Antibody substitutions against a Halomonadaceae RNA-binding protein

Target RNA-binding protein: MIAEAFGDTPELIDECARLVNAGIKRASCGLKVSYLAANERLPTVGQLTVVLDSLEAPVCIVALTSVTTCRFDEVTPAFAALEGEGDGTYAWWHREHVRFFQHEAAGLGVEFTDASELVLERFEKVFP

Starting antibody Fv: VH: QITLKESGPTLVKPTQTLTLTCTFSGFFLLRNHLPYSWIRQPPGKALEWLASINKYGQKYYNPSLKSRLTVTKDTSKNQVVLTMTNMDPVDTATYYCARKGLSRGYYWGQGTLVTVSS VL: DIQMTQSPSSLSTSVGDRVTITCRASQDIYTSLAWYQQKPGKAPKLLIYDASRLGSGVASRFSGSGSGTDFTFTISSLQPEDVATYFCQQTDYYPYTFGQGTKLEIK

Predicted complex (target, then binder):
Amino acid sequence: MIAEAFGDTPELIDECARLVNAGIKRASCGLKVSYLAANERLPTVGQLTVVLDSLEAPVCIVALTSVTTCRFDEVTPAFAALEGEGDGTYAWWHREHVRFFQHEAAGLGVEFTDASELVLERFEKVFP
Amino acid sequence: QITLKESGPTLVKPTQTLTLTCTFSGFFLLRNHLPYSWIRQPPGKALEWLASINKYGQKYYNPSLKSRLTVTKDTSKNQVVLTMTNMDPVDTATYYCARKGLSRGYYWGQGTLVTVSS
Amino acid sequence: DIQMTQSPSSLSTSVGDRVTITCRASQDIYTSLAWYQQKPGKAPKLLIYDASRLGSGVASRFSGSGSGTDFTFTISSLQPEDVATYFCQQTDYYPYTFGQGTKLEIK
Repeated sequence: MIAEAFGDTPELIDECARLVNAGIKRASCGLKVSYLAANERLPTVGQLTVVLDSLEAPVCIVALTSVTTCRFDEVTPAFAALEGEGDGTYAWWHREHVRFFQHEAAGLGVEFTDASELVLERFEKVFP
Repeated sequence: QITLKESGPTLVKPTQTLTLTCTFSGFFLLRNHLPYSWIRQPPGKALEWLASINKYGQKYYNPSLKSRLTVTKDTSKNQVVLTMTNMDPVDTATYYCARKGLSRGYYWGQGTLVTVSS
Repeated sequence: DIQMTQSPSSLSTSVGDRVTITCRASQDIYTSLAWYQQKPGKAPKLLIYDASRLGSGVASRFSGSGSGTDFTFTISSLQPEDVATYFCQQTDYYPYTFGQGTKLEIK
């Protein structure tokens, strides 16, 4: 069984885990090039994932309900709202994800642009 | 509860190449996005960082040992491998692998003592 | 390279005493510092990360503080099981470097 944490700081990881456990965060996205660089296959619908807090303790289990890809500039306000982060607006989502993906892309030695491909995941909490 | 275990030879002759394998396992496994490091401790001496491989696959080496070190990661086997060439008796130490935690500190394997002698 | 200078090198004190260990970085490392406990023949165990944050399952008598170049590790009330060597590590700047360690004993 695979485990995952959402975020790049202990504070964000804990907040995202809380939001997923509360049913508020129901989606996430990542850079497609990150999967390729890690030699990982994209996740599949029905996959179960243990969500961890920043101390690596299990918080809840989610099941993937959708896996799609799109360009960064193609992400919709509806998807941004499903991520449930910040104030739920696209503007907030966009600003935070530019910061996040620019940092991740820099670590990979690639440029992040509006055309960068994302893997979009939707999920539902299934336990508890 | 991801655990780390070092494996490889406990005795190596001078000039030989040491290969150590770190295997990570657990009831559930984190996706392979966290950095791993190799660190050694000569008997009674301070810890010395050898090499790291970050979540993006970039490799970093202790500059004083860089020509002797190679680190690789095989995500399909849950392994990180260290190779150190031209071993010498001064390289006798306990060798640890360590994984950077989500909390940004490190979680360590139990270590393996490698003795270099004729 | 960032040198980590730890003091004292050894310390002998009584159960229940407050223990203080310091670590100084040769350049600004913000809060990128961890503290570890190592018992003889055992692997290091993470106690404190990001200078002041408590590791998973770590007793609350352990604490850390500081930022920049000066860092402090504290045991508020020493227990018999705390006999160990303690060391710091800067965690974000290659090459990673460690303090020389502080051997803690009970009188």

The site combined a target strand, Met1 to Glu4, with a loop carrying Ser54, Leu55 and Glu56, flanked by helices. The antibody's heavy chain (HC) met the strand through CDR-H1 and the loop through CDR-H3, while its light chain (LC) touched target Leu55 and Glu11. Numbering runs sequentially along each chain. All structures and outcomes were computed, with each verdict drawn from a predicted interface and none from measurement.

1. The first candidate changed HC Arg31 to Asn. The arginine had lain against target Ile2, Glu4 and Tyr35, paired its backbone with Ala3, and formed salt bridges with Glu4 and Glu40. The predicted effect was strongly negative. No reliable pose emerged, perhaps because short, neutral asparagine could not replace a long cation between acidic residues.

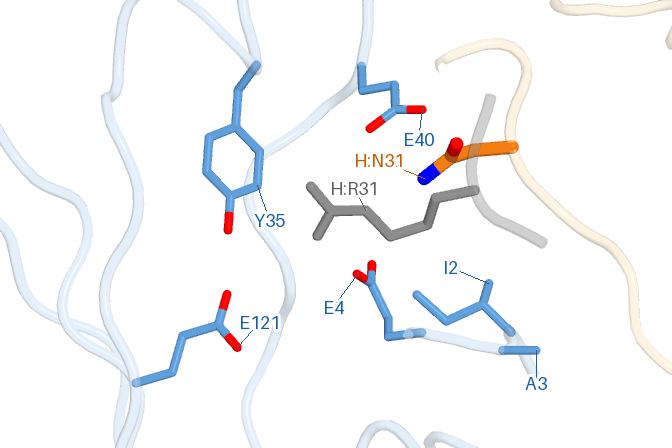
HC Arg31 (gray) to Asn (orange), with target residues in blue, including Glu4, Tyr35 and Glu40. Throughout, dashed lines are the polar contacts of just the one model drawn; only those that persist from model to model count as bonds in the text.

2. HC Arg31 to Thr replaced the same strand contacts and salt bridges with a small, branched side chain. Here too the predicted effect was strongly negative, and the start remained the running best. The complex could not be placed confidently; threonine probably also lacked the necessary reach and charge.

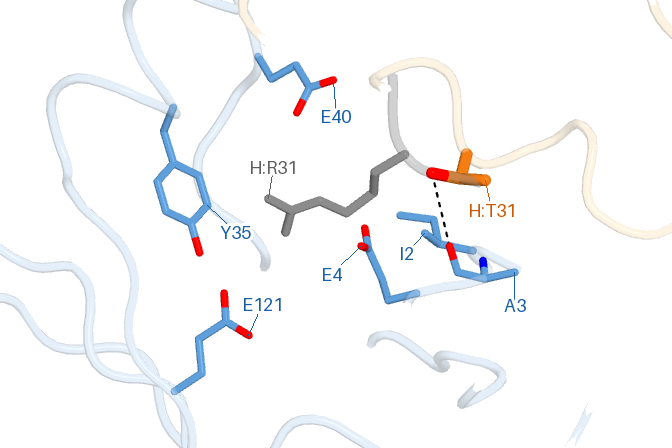
HC Arg31 to Thr, near target Glu4, Tyr35 and Glu40.

3. HC His33 to Tyr enlarged a residue that only grazed target Glu40. The predicted effect was neutral, and histidine stayed. Tyrosine found no lasting contact, suggesting that its larger ring added nothing useful.

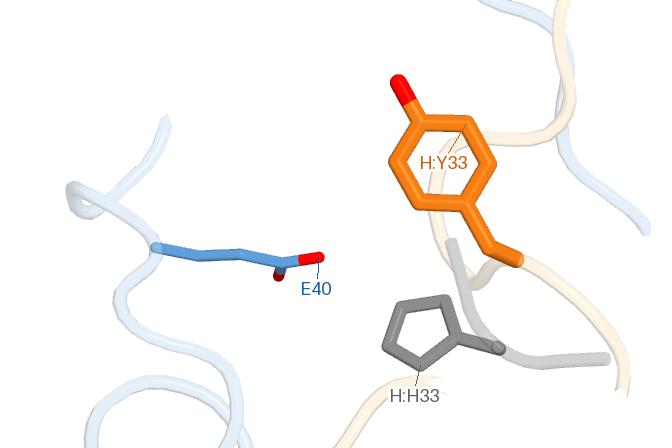
HC His33 to Tyr, beside target Glu40.

4. LC Ser56 to Ile altered a CDR-L2 residue resting against target Leu55. The substitution had a negative predicted effect and was dropped. Isoleucine touched the same leucine, so the contacts did not explain the decline.

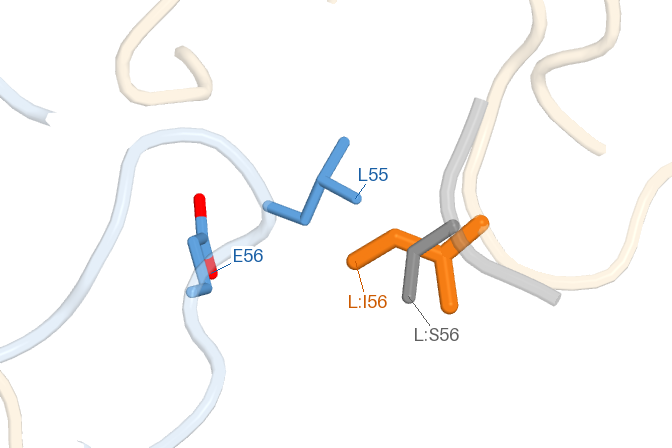
LC Ser56 to Ile, with target Leu55 and Glu56.

5. HC Leu30 to Ile reshaped a side chain touching target Ala3 and Leu52. The predicted effect was positive, making this the running best. Isoleucine kept target Leu52 and exchanged Ala3 for Glu56. Elsewhere, HC Asn32 gained contact with target Ala5, and HC Arg104 with target Thr9 and Pro10. Branching near the backbone favors extended conformations, which may have seated CDR-H1 better along the strand.

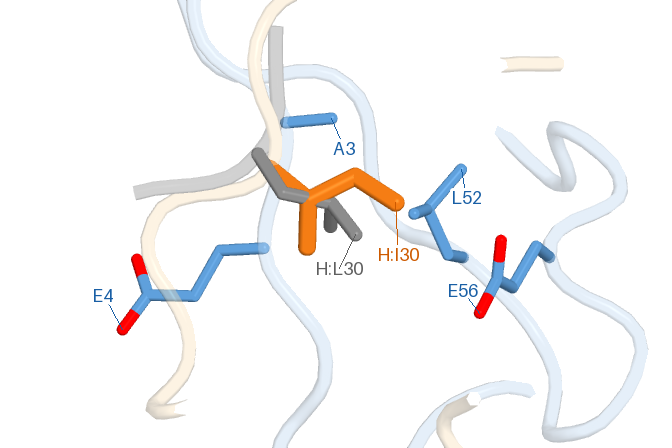
HC Leu30 to Ile, among target Ala3, Glu4, Leu52 and Glu56.

6. HC Leu29 to Glu put a charge on a residue whose backbone hydrogen-bonded to those of target Met1 and Ala3. With a strongly positive predicted effect, it joined HC Ile30 in the running best. The backbone bonds persisted, and HC Phe27, Phe28 and Arg31 gained packing against target Met1, Pro58 and Glu4, respectively, although the arginine lost its bridge to target Glu40. Glutamate itself gained no partner, so it may have helped indirectly by settling the loop.

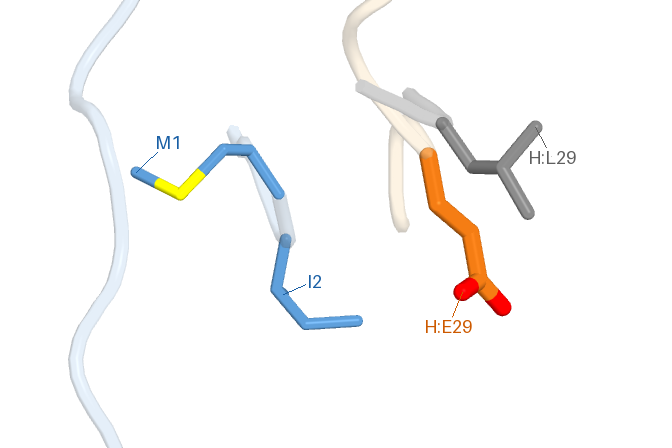
HC Leu29 to Glu, alongside target Met1 and Ile2.

7. HC Tyr107 to Ala removed a side chain that leaned on target Glu56 and hydrogen-bonded to the backbone of Leu55. The predicted effect was large and negative. Alanine made no stable contact, while HC Phe27 lost its packing on target Met1, and LC Arg53 on target Glu11. The tyrosine probably helped position the whole Fv.

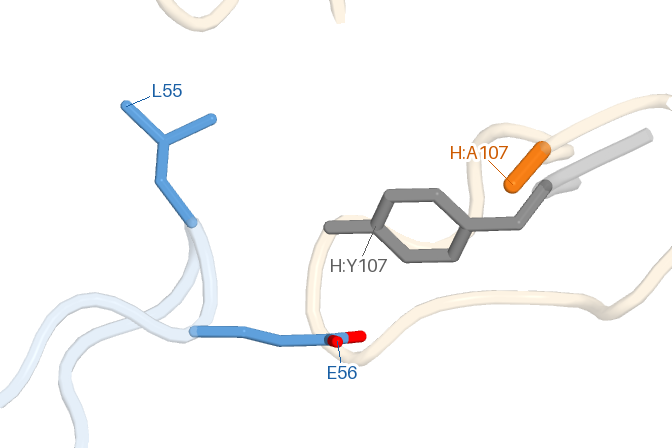
HC Tyr107 to Ala, facing target Leu55 and Glu56.

8. This candidate combined HC His33 to Arg with HC Leu34 to Thr. The histidine had no consistent partner, and the leucine brushed target Glu56. Together they had a strongly negative predicted effect. The new arginine touched target Ser34 and formed a salt bridge with Glu40, but HC Arg31 lost hydrogen bonds to target Ala3 and Tyr35 and a salt bridge to Glu121. Those losses plausibly outweighed the gain, though neither substitution could be blamed alone.

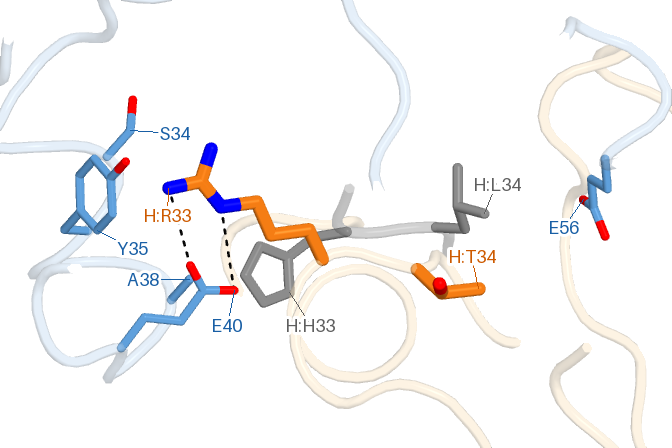
HC His33 to Arg and HC Leu34 to Thr, with target Ser34, Tyr35, Glu40 and Glu56.

9. HC Leu34 to Val shortened that same leucine at the fringe of target Glu56. The predicted effect was negative. Valine had no regular contact, and although HC Ile30 picked up target Glu56, HC Arg31 lost target Ile2 and HC Tyr107 lost its bond to target Leu55. Leucine may have supported the residues that met the target.

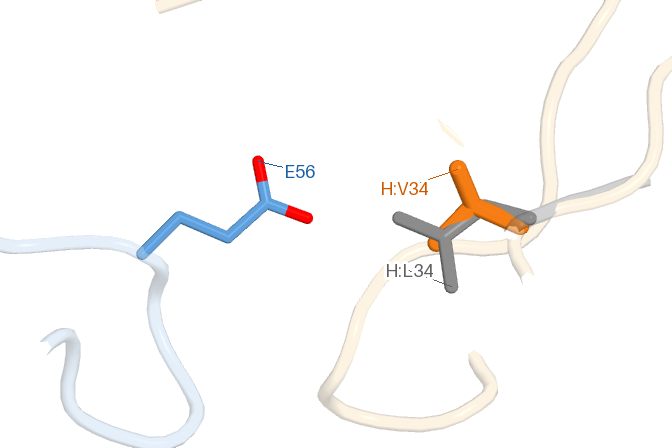
HC Leu34 to Val, near target Glu56.

10. HC His33 to Asn and LC Ser32 to Val changed two residues without persistent target contacts. Their predicted effect was positive, and both entered the running best. Neither new residue engaged the target steadily, while HC Arg31 lost its bridge to target Glu121 and HC Arg104 its bond to the backbone of target Asp8. The contacts left the gain unexplained, and the credit could not be divided.

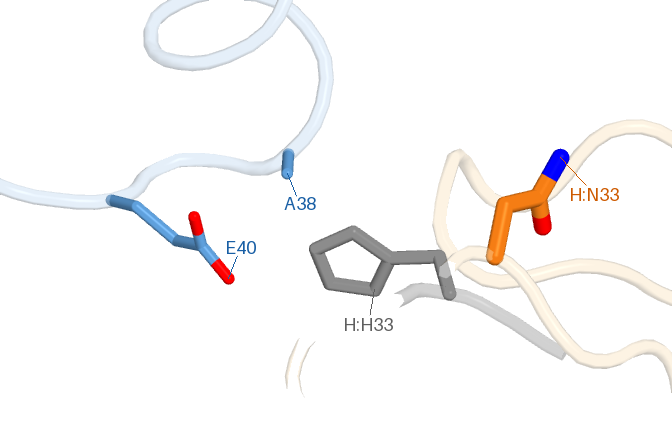
HC His33 to Asn, with target Ala38 and Glu40.

11. HC Phe28 to Met replaced a ring covering target Met1, Ala3, Val50, Leu52 and Pro58. The prediction was essentially unchanged, so phenylalanine stayed. Methionine reached only target Ala3 and Val50, suggesting that partial coverage of this hydrophobic patch could suffice.

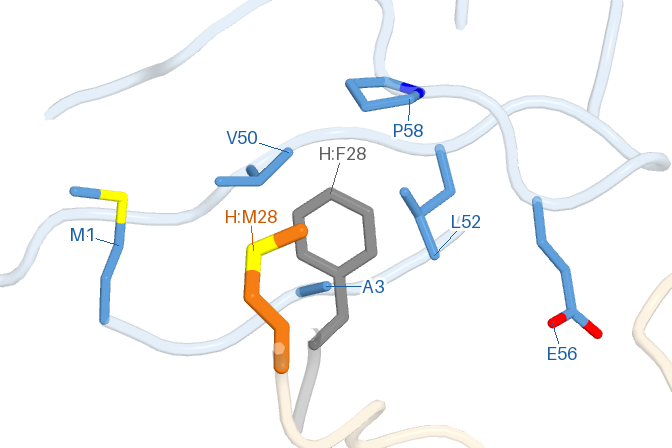
HC Phe28 to Met, against target Met1, Ala3, Val50, Leu52 and Pro58.

12. HC Arg104 to Gln removed the charge from a residue lying against target Thr9 and Pro10. The predicted effect was neutral, and the running best stood. Glutamine retained target Pro10 and hydrogen-bonded to the backbone of Asp8. The arginine had formed no salt bridge, which may explain why its charge was dispensable.

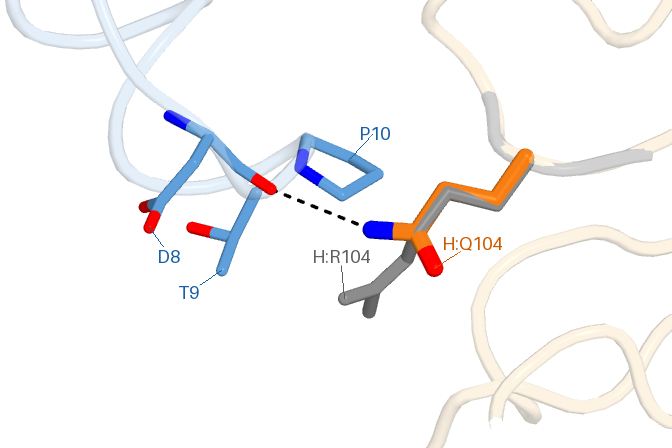
HC Arg104 to Gln, beside target Asp8, Thr9 and Pro10.

13. LC Asp92 to Glu lengthened a CDR-L3 residue with no regular target partner. Its predicted effect was negligible, and it was not kept. Glutamate also stayed clear, consistent with a conservative change outside the interface.

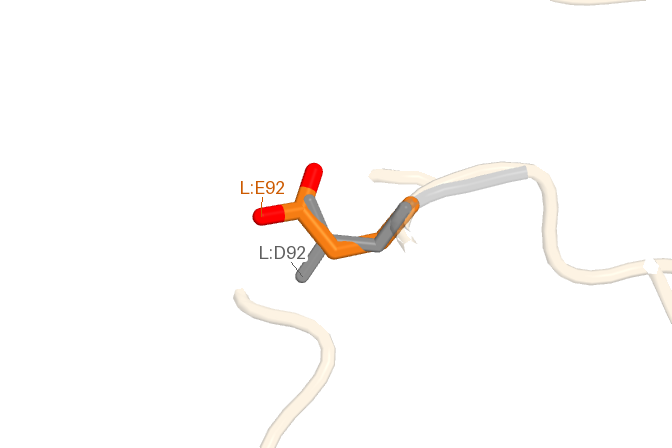
LC Asp92 to Glu, with no target residue near enough to draw.

14. HC Phe28 to Tyr came with LC Tyr49 to Phe. The phenylalanine covered the hydrophobic patch, while the framework tyrosine touched target Pro10 and Leu55 and hydrogen-bonded to Ser54. The pair was neutral in predicted effect and was not carried forward. Both rings kept their packing, the hydrogen bond disappeared, and LC Ser56 gained contact with target Leu55. The rings seemed to matter more than the hydroxyls, though opposing effects could have cancelled.

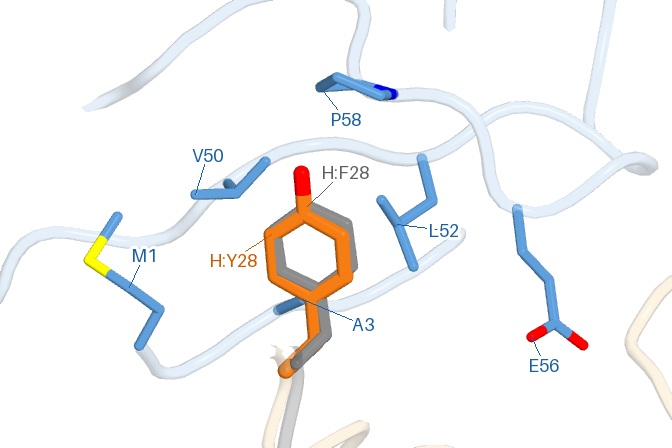
HC Phe28 to Tyr, against target Met1, Ala3, Val50, Leu52 and Pro58.

15. HC Glu29 to Val accompanied HC Arg31 to Ile. Both old residues paired with the target strand's backbone, and the arginine also touched target Ile2 and bridged to Glu4 and, once again, Glu40. The predicted effect was strongly negative. Valine only skimmed target Met1, while isoleucine lay against target Leu52 and Glu56. HC Ile30 gained target Ala3, but HC Phe28 lost target Pro58 and HC Asn32 lost target Ala5. The loop had apparently slipped out of register. Losing arginine was a plausible cause, given candidates 1 and 2, but the valine was never tested alone.

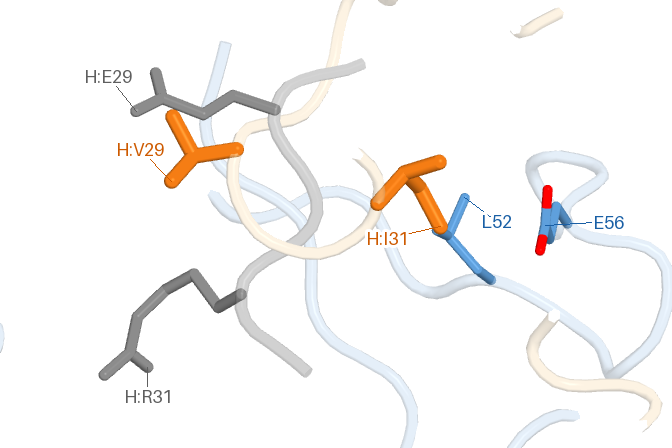
HC Glu29 to Val and HC Arg31 to Ile near target Leu52 and Glu56, with the old binder overlaid on the new pose.

16. HC Arg99 to Gly was paired with LC Leu54 to Ile. The arginine had formed a salt bridge with target Glu56, whereas the leucine scarcely reached target Leu55. A strongly negative predicted effect followed, with no trustworthy pose. Removing the bridge and loosening CDR-H3 with glycine could explain this, but the substitutions were not separated.

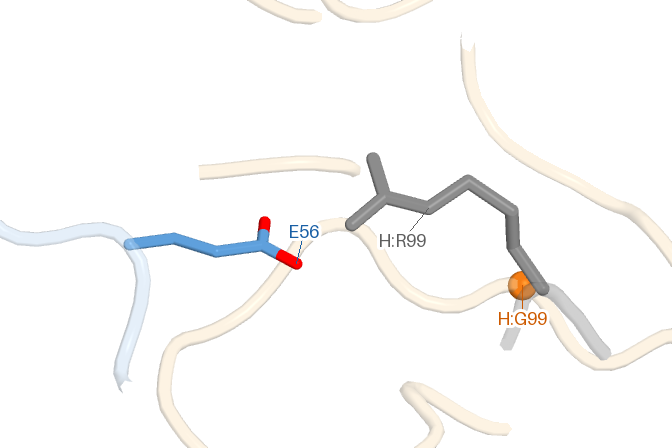
HC Arg99 to Gly near target Glu56, with the variant overlaid on the earlier pose.

Candidate 10 was the best overall, with predicted binding far better than the start's. It carried HC Leu29 to Glu, HC Leu30 to Ile, HC His33 to Asn and LC Ser32 to Val.

Its sequence: VH: QITLKESGPTLVKPTQTLTLTCTFSGFFEIRNNLPYSWIRQPPGKALEWLASINKYGQKYYNPSLKSRLTVTKDTSKNQVVLTMTNMDPVDTATYYCARKGLSRGYYWGQGTLVTVSS VL: DIQMTQSPSSLSTSVGDRVTITCRASQDIYTVLAWYQQKPGKAPKLLIYDASRLGSGVASRFSGSGSGTDFTFTISSLQPEDVATYFCQQTDYYPYTFGQGTKLEIK

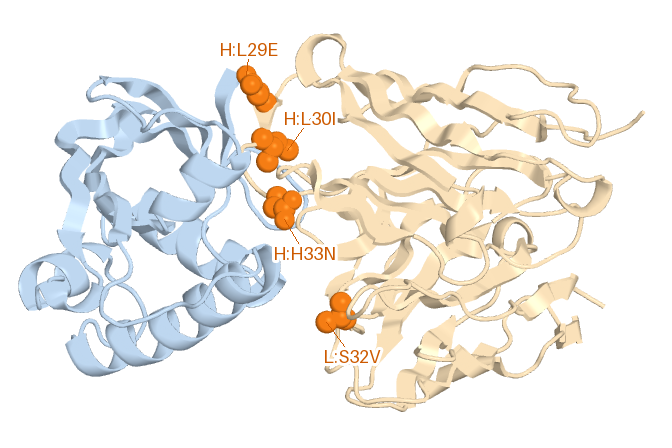
The final complex, with the target pale blue, the binder pale orange and the substituted side chains as orange spheres.

Against this target, the predictions favored a CDR-H1 paired backbone to backbone with the first strand. That loop did best with an aromatic or methionine at HC 28 over the hydrophobic patch, glutamate at HC 29, isoleucine at HC 30, and a long, positive arginine at HC 31 facing target Glu4 and Glu40. At the target's Ser54 to Glu56 loop, the favored design used the ring of HC Tyr107 and the charge of HC Arg99, with further contacts from HC Leu102 and Ser103, which were never varied. HC Asn33 and LC Val32 were favored as a pair.

The predictions tolerated glutamine at HC 104 and glutamate at LC 92. They argued against short, neutral residues at HC 31, trimming HC Tyr107 or Leu34, isoleucine at LC 56, and probably removing HC Arg99. Even a new salt bridge did not pay when the strand pairing and neighboring bonds suffered alongside it.